The target is a CesD/SycD/LcrH family type III secretion system chaperone from Enterobacterales.

Target sequence: MIAPDDIGQLRAFFASGGALYMLNDTSREEMDTLWRYACQLLQQDDAAGARNLLQLLVYNDGWNSDFLLTLGVACQRMKAHEEALFYLAQAARILVVDPRPSWLMAQSAMAMARWDSVSELLTSTLTLAAEQPAYRELVATARKQLLRCQRQLSEGENG

Starting minibinder sequence: MISLSFLLILLKLYEIMKEIFKKYLKQSGFKVKKFENYDERKEKALENRKKVKKIFKKLKDDAKNKDGSEDDFLKFYEFILEVIVSARFA

All structures and binding effects described here are inferred by computation, not observed in experiments.

Problem: What do the binder substitutions K31A, K42V and K53Q do to the starting design?

Solution: They are predicted to weaken binding, so the starting design remains the current lead. In binder helix 2, Q53 trades a salt bridge with target D25 for hydrogen bonds to D25 and the M22 backbone, while binder V42 loses contact with target M22. Either loss may contribute; binder loop position 31 has little contact to lose.

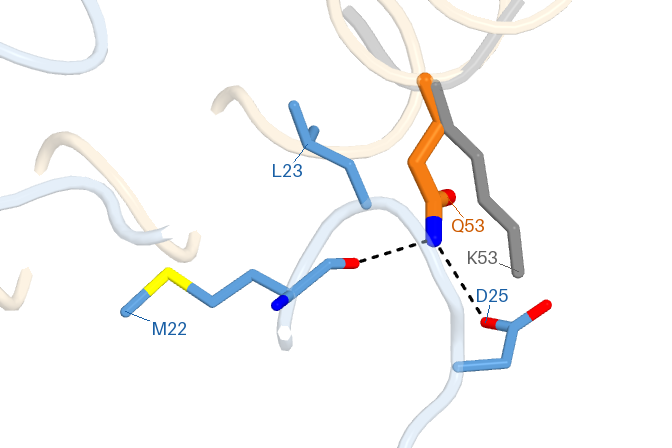
K53Q with target M22, L23 and D25, showing the old side chain in gray, the new one in orange and target residues in blue. Only one of the repeated predictions is pictured each time, with dashes for its possible hydrogen bonds; the text follows the consensus of the predictions, so the two can differ.

Problem: How does the current lead respond to Y14E, K51R and F89I?

Solution: The step is predicted to be tolerated, but is not carried forward. Binder E14 gives up target R51, Q55 and E83, and binder I89 gives up target F86 and Q90. Binder position 51 keeps its hydrogen bond to target Q9. New contacts elsewhere may offset the losses.

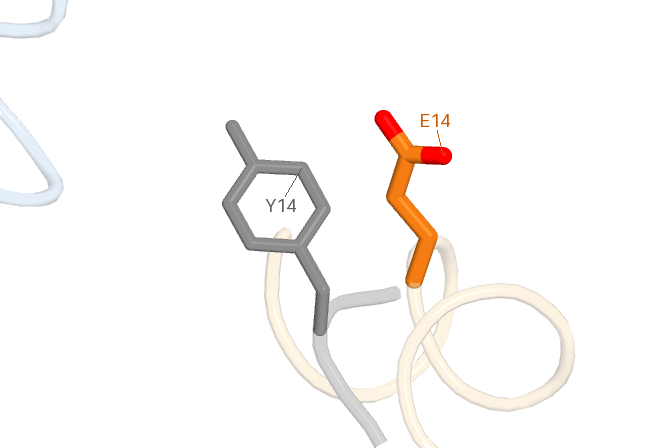
Y14E, with the old binder laid onto the new pose and no target residue near enough to draw.

Problem: What follows from F56L, K58N and A87M?

Solution: The combination is predicted to be severely damaging and is dropped. In the current lead, binder F56 rests against target L20 and L23, binder K58 pairs with target D6, and binder A87 sits against target R11, F14 and A15. The variant cannot be placed reliably, so lost packing, lost charge pairing and crowding are only possible explanations.

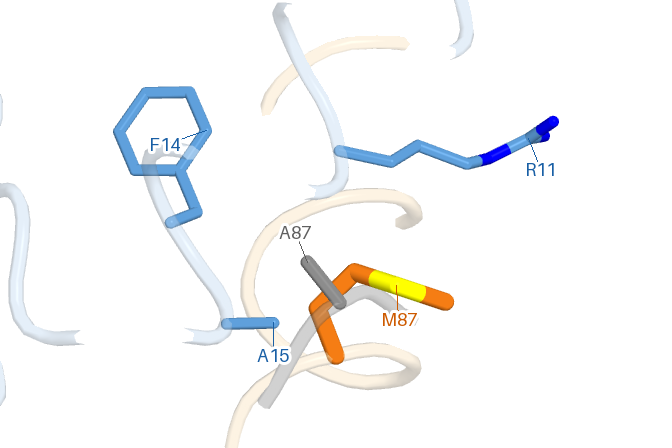
A87M with target R11, F14 and A15.

Problem: How do K34Q, Y38Q and Y77W fare?

Solution: The modelled interaction gets weaker, and the current lead stays. Binder Q34 adds a hydrogen bond to the target A92 backbone, but binder Q38 loses the ring that lay against target W63 and I94. Binder position 77 shifts from target Y59 to L20. New polar contacts may not repay the lost aromatic packing.

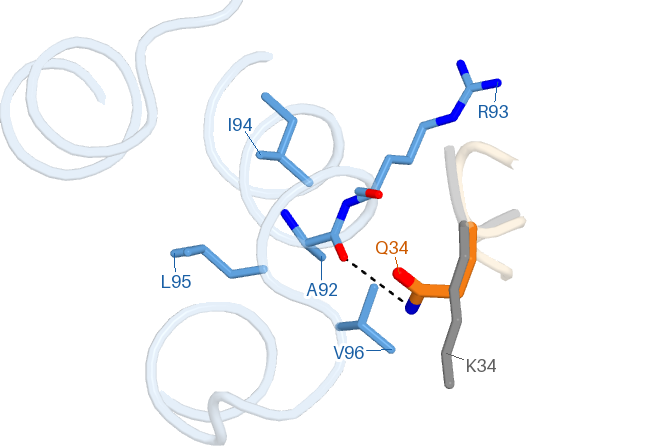
K34Q with target residues A92 through V96.

Problem: What is the effect of F30L, F56M and A87Y?

Solution: This step is predicted to weaken binding and is set aside. Binder L30 exchanges target R114 for M105, binder M56 exchanges target L20 for L10, and binder Y87 loses target F14. Hydrogen bonds to target Q9 and Y59 also disappear elsewhere, suggesting a disturbed overall fit.

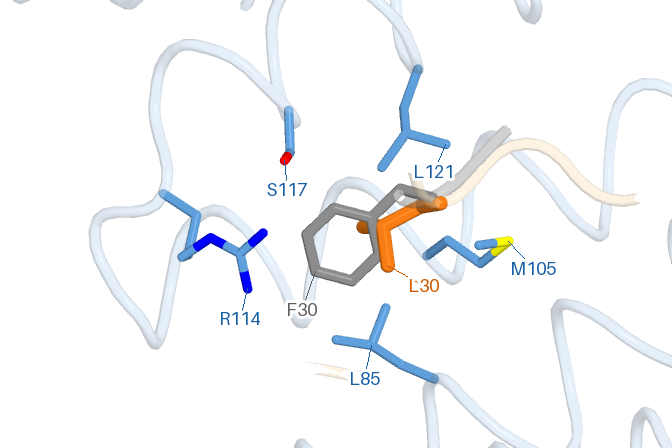
F30L with target L85, M105, R114, S117 and L121.

Problem: What happens with V52M, I55Y and R88W?

Solution: They are predicted to be damaging, and none is kept. Binder M52 and Y55 both reach target L10, and binder W88 spreads onto target V58 and F86 but loses arginine's side-chain hydrogen bonds. Its binder neighbours A87 and F89 lose target R11 and Q90, respectively, so the bulky ring may displace them.

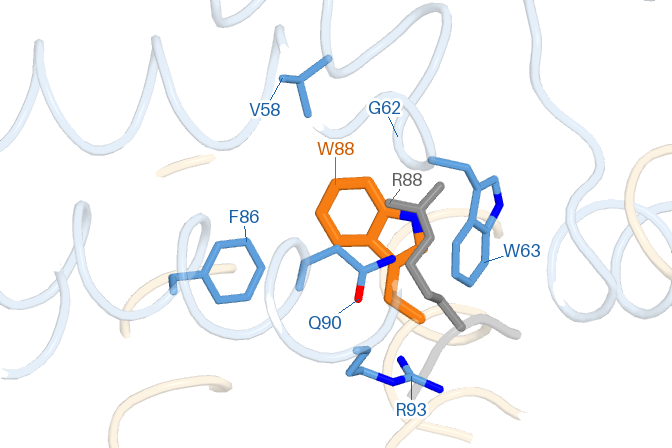
R88W with target V58, G62, W63, F86, Q90 and R93.

Problem: Do F6L, L13V and K33R change anything?

Solution: Predicted binding is about the same, so the current lead stands. The smaller helix 1 residues at binder positions 6 and 13 let go of target L56 and Y59, suggesting that these contacts are dispensable. Binder position 33 only grazes target R93 with either side chain.

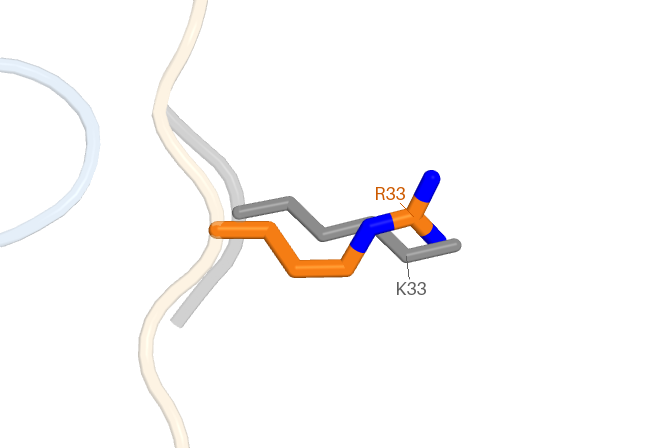
K33R, with no target residue near enough to draw.

Problem: What comes of R41N, V52F and R88V?

Solution: The modelled interaction gets stronger, and all three enter the current lead. Binder F52 leaves target L23 to cover Q9 and L10 alongside F13. In helix 3, binder V88 gives up side-chain hydrogen bonds but adds target F14 while keeping G62 and W63. Binder position 41 stays peripheral. Better nonpolar fit is plausible, though no single substitution can be credited.

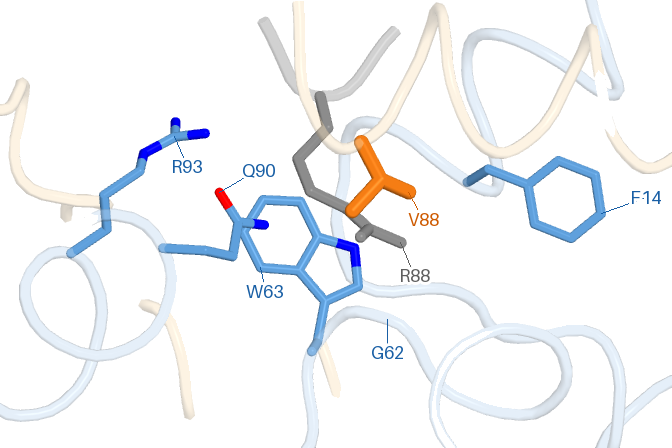
R88V with target F14, G62, W63, Q90 and R93.

Problem: How does this lead respond to L7F, F30I and K33F?

Solution: The substitutions are predicted to weaken binding and are discarded. In the binder loop, I30 keeps the same target partners, but F33 loses a backbone hydrogen bond to target R93, and nearby binder V32 and F35 each lose contact as well. Binder F7 finds no lasting partner. The loop may be seated less well.

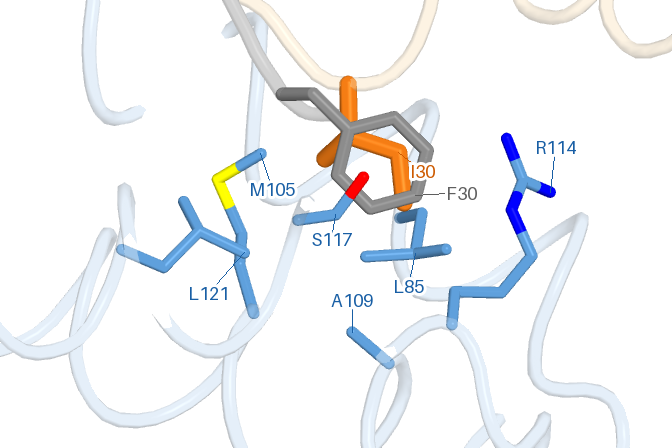
F30I with target L85, M105, A109, R114, S117 and L121.

Problem: What do V32Y, F52I and F79I do?

Solution: They are predicted to be tolerated, without replacing the current lead. Binder Y32 additionally reaches target M105, binder I52 swaps target L10 for L23, and binder I79 largely withdraws from target I7. These hydrophobic gains and losses may cancel.

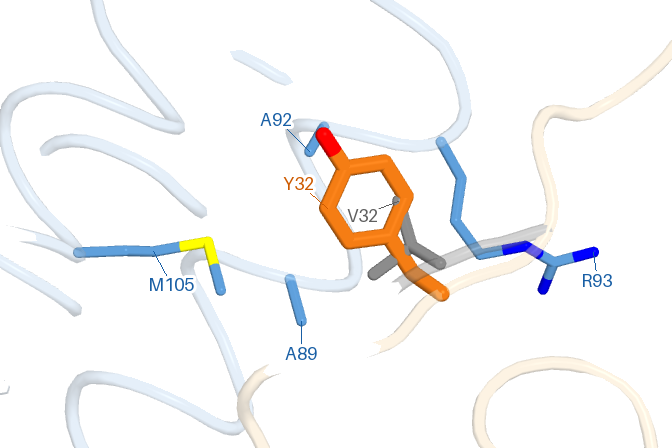
V32Y with target A89, A92, R93 and M105.

Problem: How do L25I, F30L and F56Y fare?

Solution: Together they are predicted to be advantageous and are carried forward. In helix 1, binder I25 adds target E82 and E83 to its contact with F86. Binder L30 retains only target L85, while binder Y56 keeps a ring against target L20 and L23. The wider reach of position 25 may help, but with other contacts lost, the gain is not clearly explained.

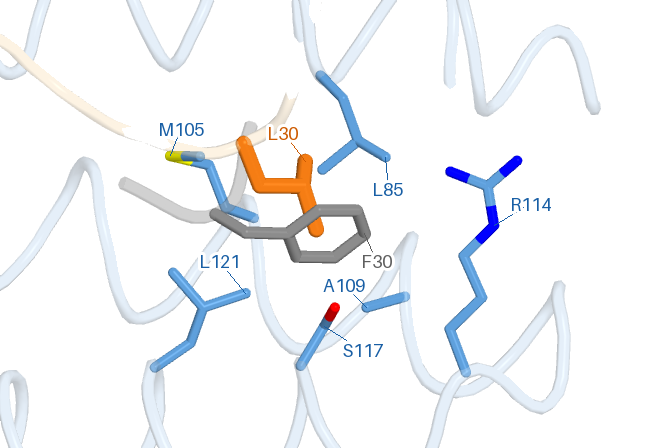
F30L with target L85, M105, A109, R114, S117 and L121.

Problem: What follows from Y24M, K34M and F52Y?

Solution: The modelled interaction gets much weaker, so the current lead is retained. Each binder position keeps its partners: 24 meets target F86, 34 meets target V96, and 52 meets target Q9 and F13. Elsewhere, binder M17 and S28 lose target L56 and F86, respectively, but the contacts do not explain so large a drop.

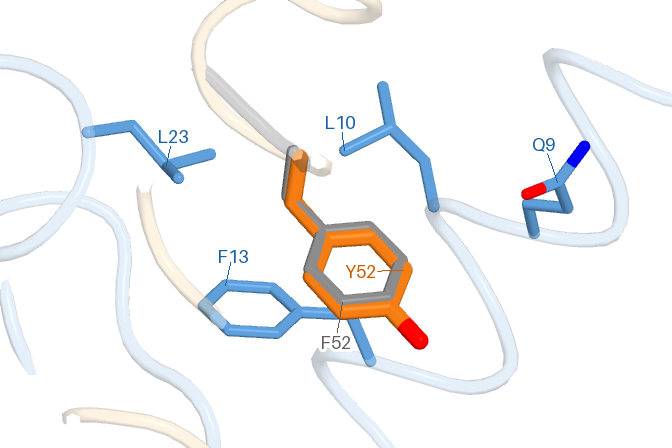
F52Y with target Q9, L10, F13 and L23.

Problem: What is the effect of R49K, F79Y and L81N?

Solution: The step is predicted to be neutral and is not adopted. Binder K49 still lies against target M22, binder Y79 adds target I2 to I7, and binder N81 stays on target Y59 with an added hydrogen bond. Keeping these partners may be why little changes.

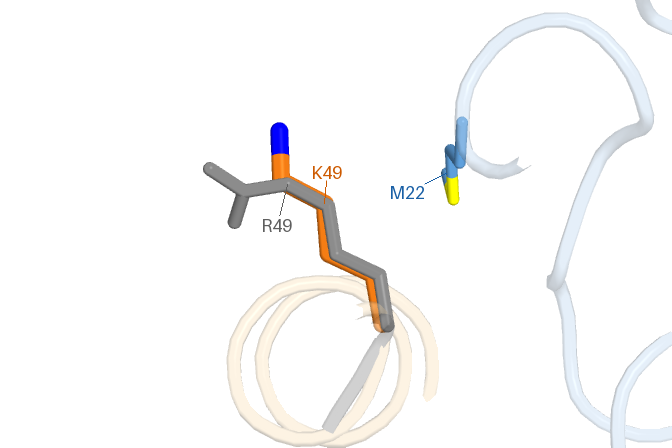
R49K with target M22.

Problem: What happens with K18E, Y38G and V88K?

Solution: They are predicted to be damaging and are left behind. Binder E18 gains a salt bridge with target R51, but binder G38 has no side chain to hold target W63 and I94, and glycine can destabilize a helix. Binder K88 loses target F14 and puts a positive charge near target R93. Either cost could outweigh the new pairing.

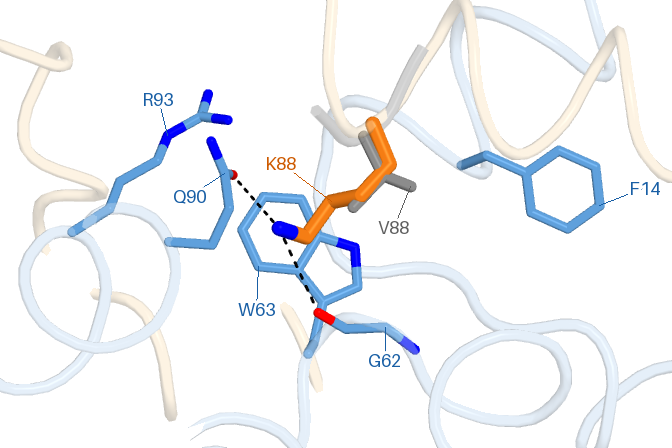
V88K with target F14, G62, W63, Q90 and R93.

Problem: What comes of K42R, L59I and L81V?

Solution: This set is predicted to strengthen binding and joins the current lead. Binder K42 lay on target M22, near the like charge of target R28. Binder R42 instead forms a salt bridge with target D61, hydrogen-bonds to the target G17 backbone and rests against target W63. Binder I59 swaps target L10 for I7, and binder V81 keeps target Y59. Arginine's long reach is a plausible contributor, though it is not tested alone.

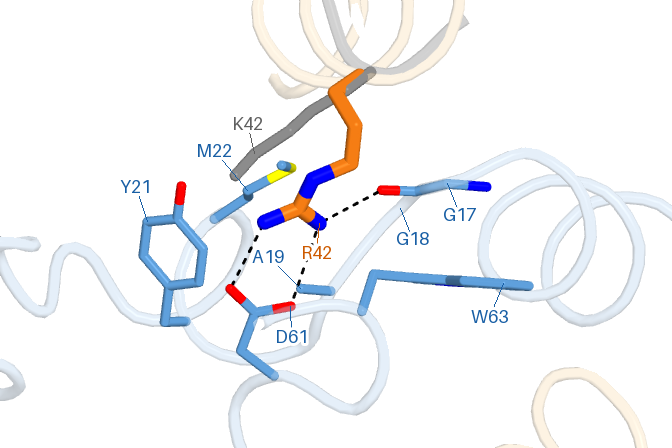
K42R with target residues including G17, M22, D61 and W63.

Problem: How do K18R, L30V and D62E affect the current lead?

Solution: The modelled interaction is essentially unchanged, and they are not kept. Binder R18 gains a salt bridge with target E83 and a hydrogen bond to target Q55, but approaches the positive target R51. Binder V30 loses target L85, while binder E62 adds target M1. The effects may balance out.

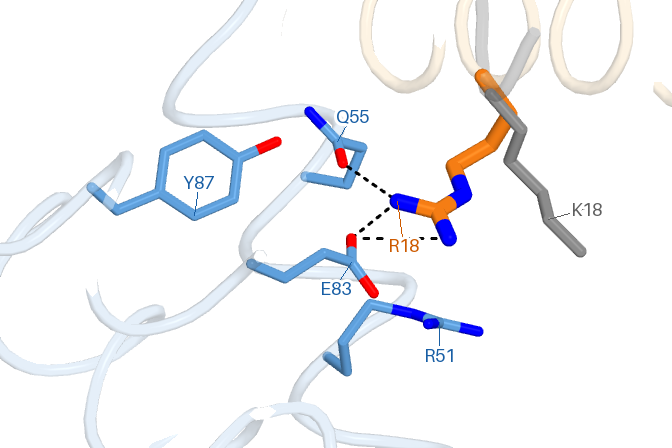
K18R with target R51, Q55, E83 and Y87.

The best design overall carries L25I, F30L, R41N, K42R, V52F, F56Y, L59I, L81V and R88V. It is predicted to bind far more strongly than the start, with a confidently modelled interface.

Final sequence: MISLSFLLILLKLYEIMKEIFKKYIKQSGLKVKKFENYDENREKALENRKKFKKIYKKIKDDAKNKDGSEDDFLKFYEFIVEVIVSAVFA

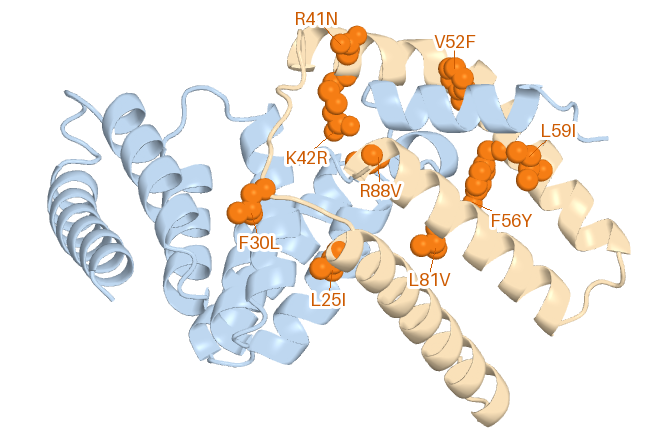
The whole final complex, with the target in pale blue, the binder in pale orange and side chains that differ from the start as orange spheres.

The predictions favor a broad hydrophobic surface supported by well-placed charges, although every step changes several positions and individual preferences remain inferences. In binder helix 2, they favor phenylalanine or isoleucine at 52 against target F13, an aromatic ring at 56 against target L20 and L23, and tyrosine at 38 beside target W63 and I94. Positive side chains at binder 42, 53 and 58 pair with target D61, D25 and D6, respectively, with arginine preferred at 42.

In binder helix 3, they favor compact A87 and V88 against target F14. Binder F21, Y24, I25 and F89 gather around target F86, and the binder loop holds target R93 through backbone hydrogen bonds. Binder positions 6, 13, 79 and 81 appear more forgiving.

The predictions argue against removing the rings at binder 38 and 56, enlarging 87, or placing a bulky or positive residue at 88. Tyrosine at binder 52 and replacements of binder K34 also warrant caution, as they appear only in steps predicted to weaken binding.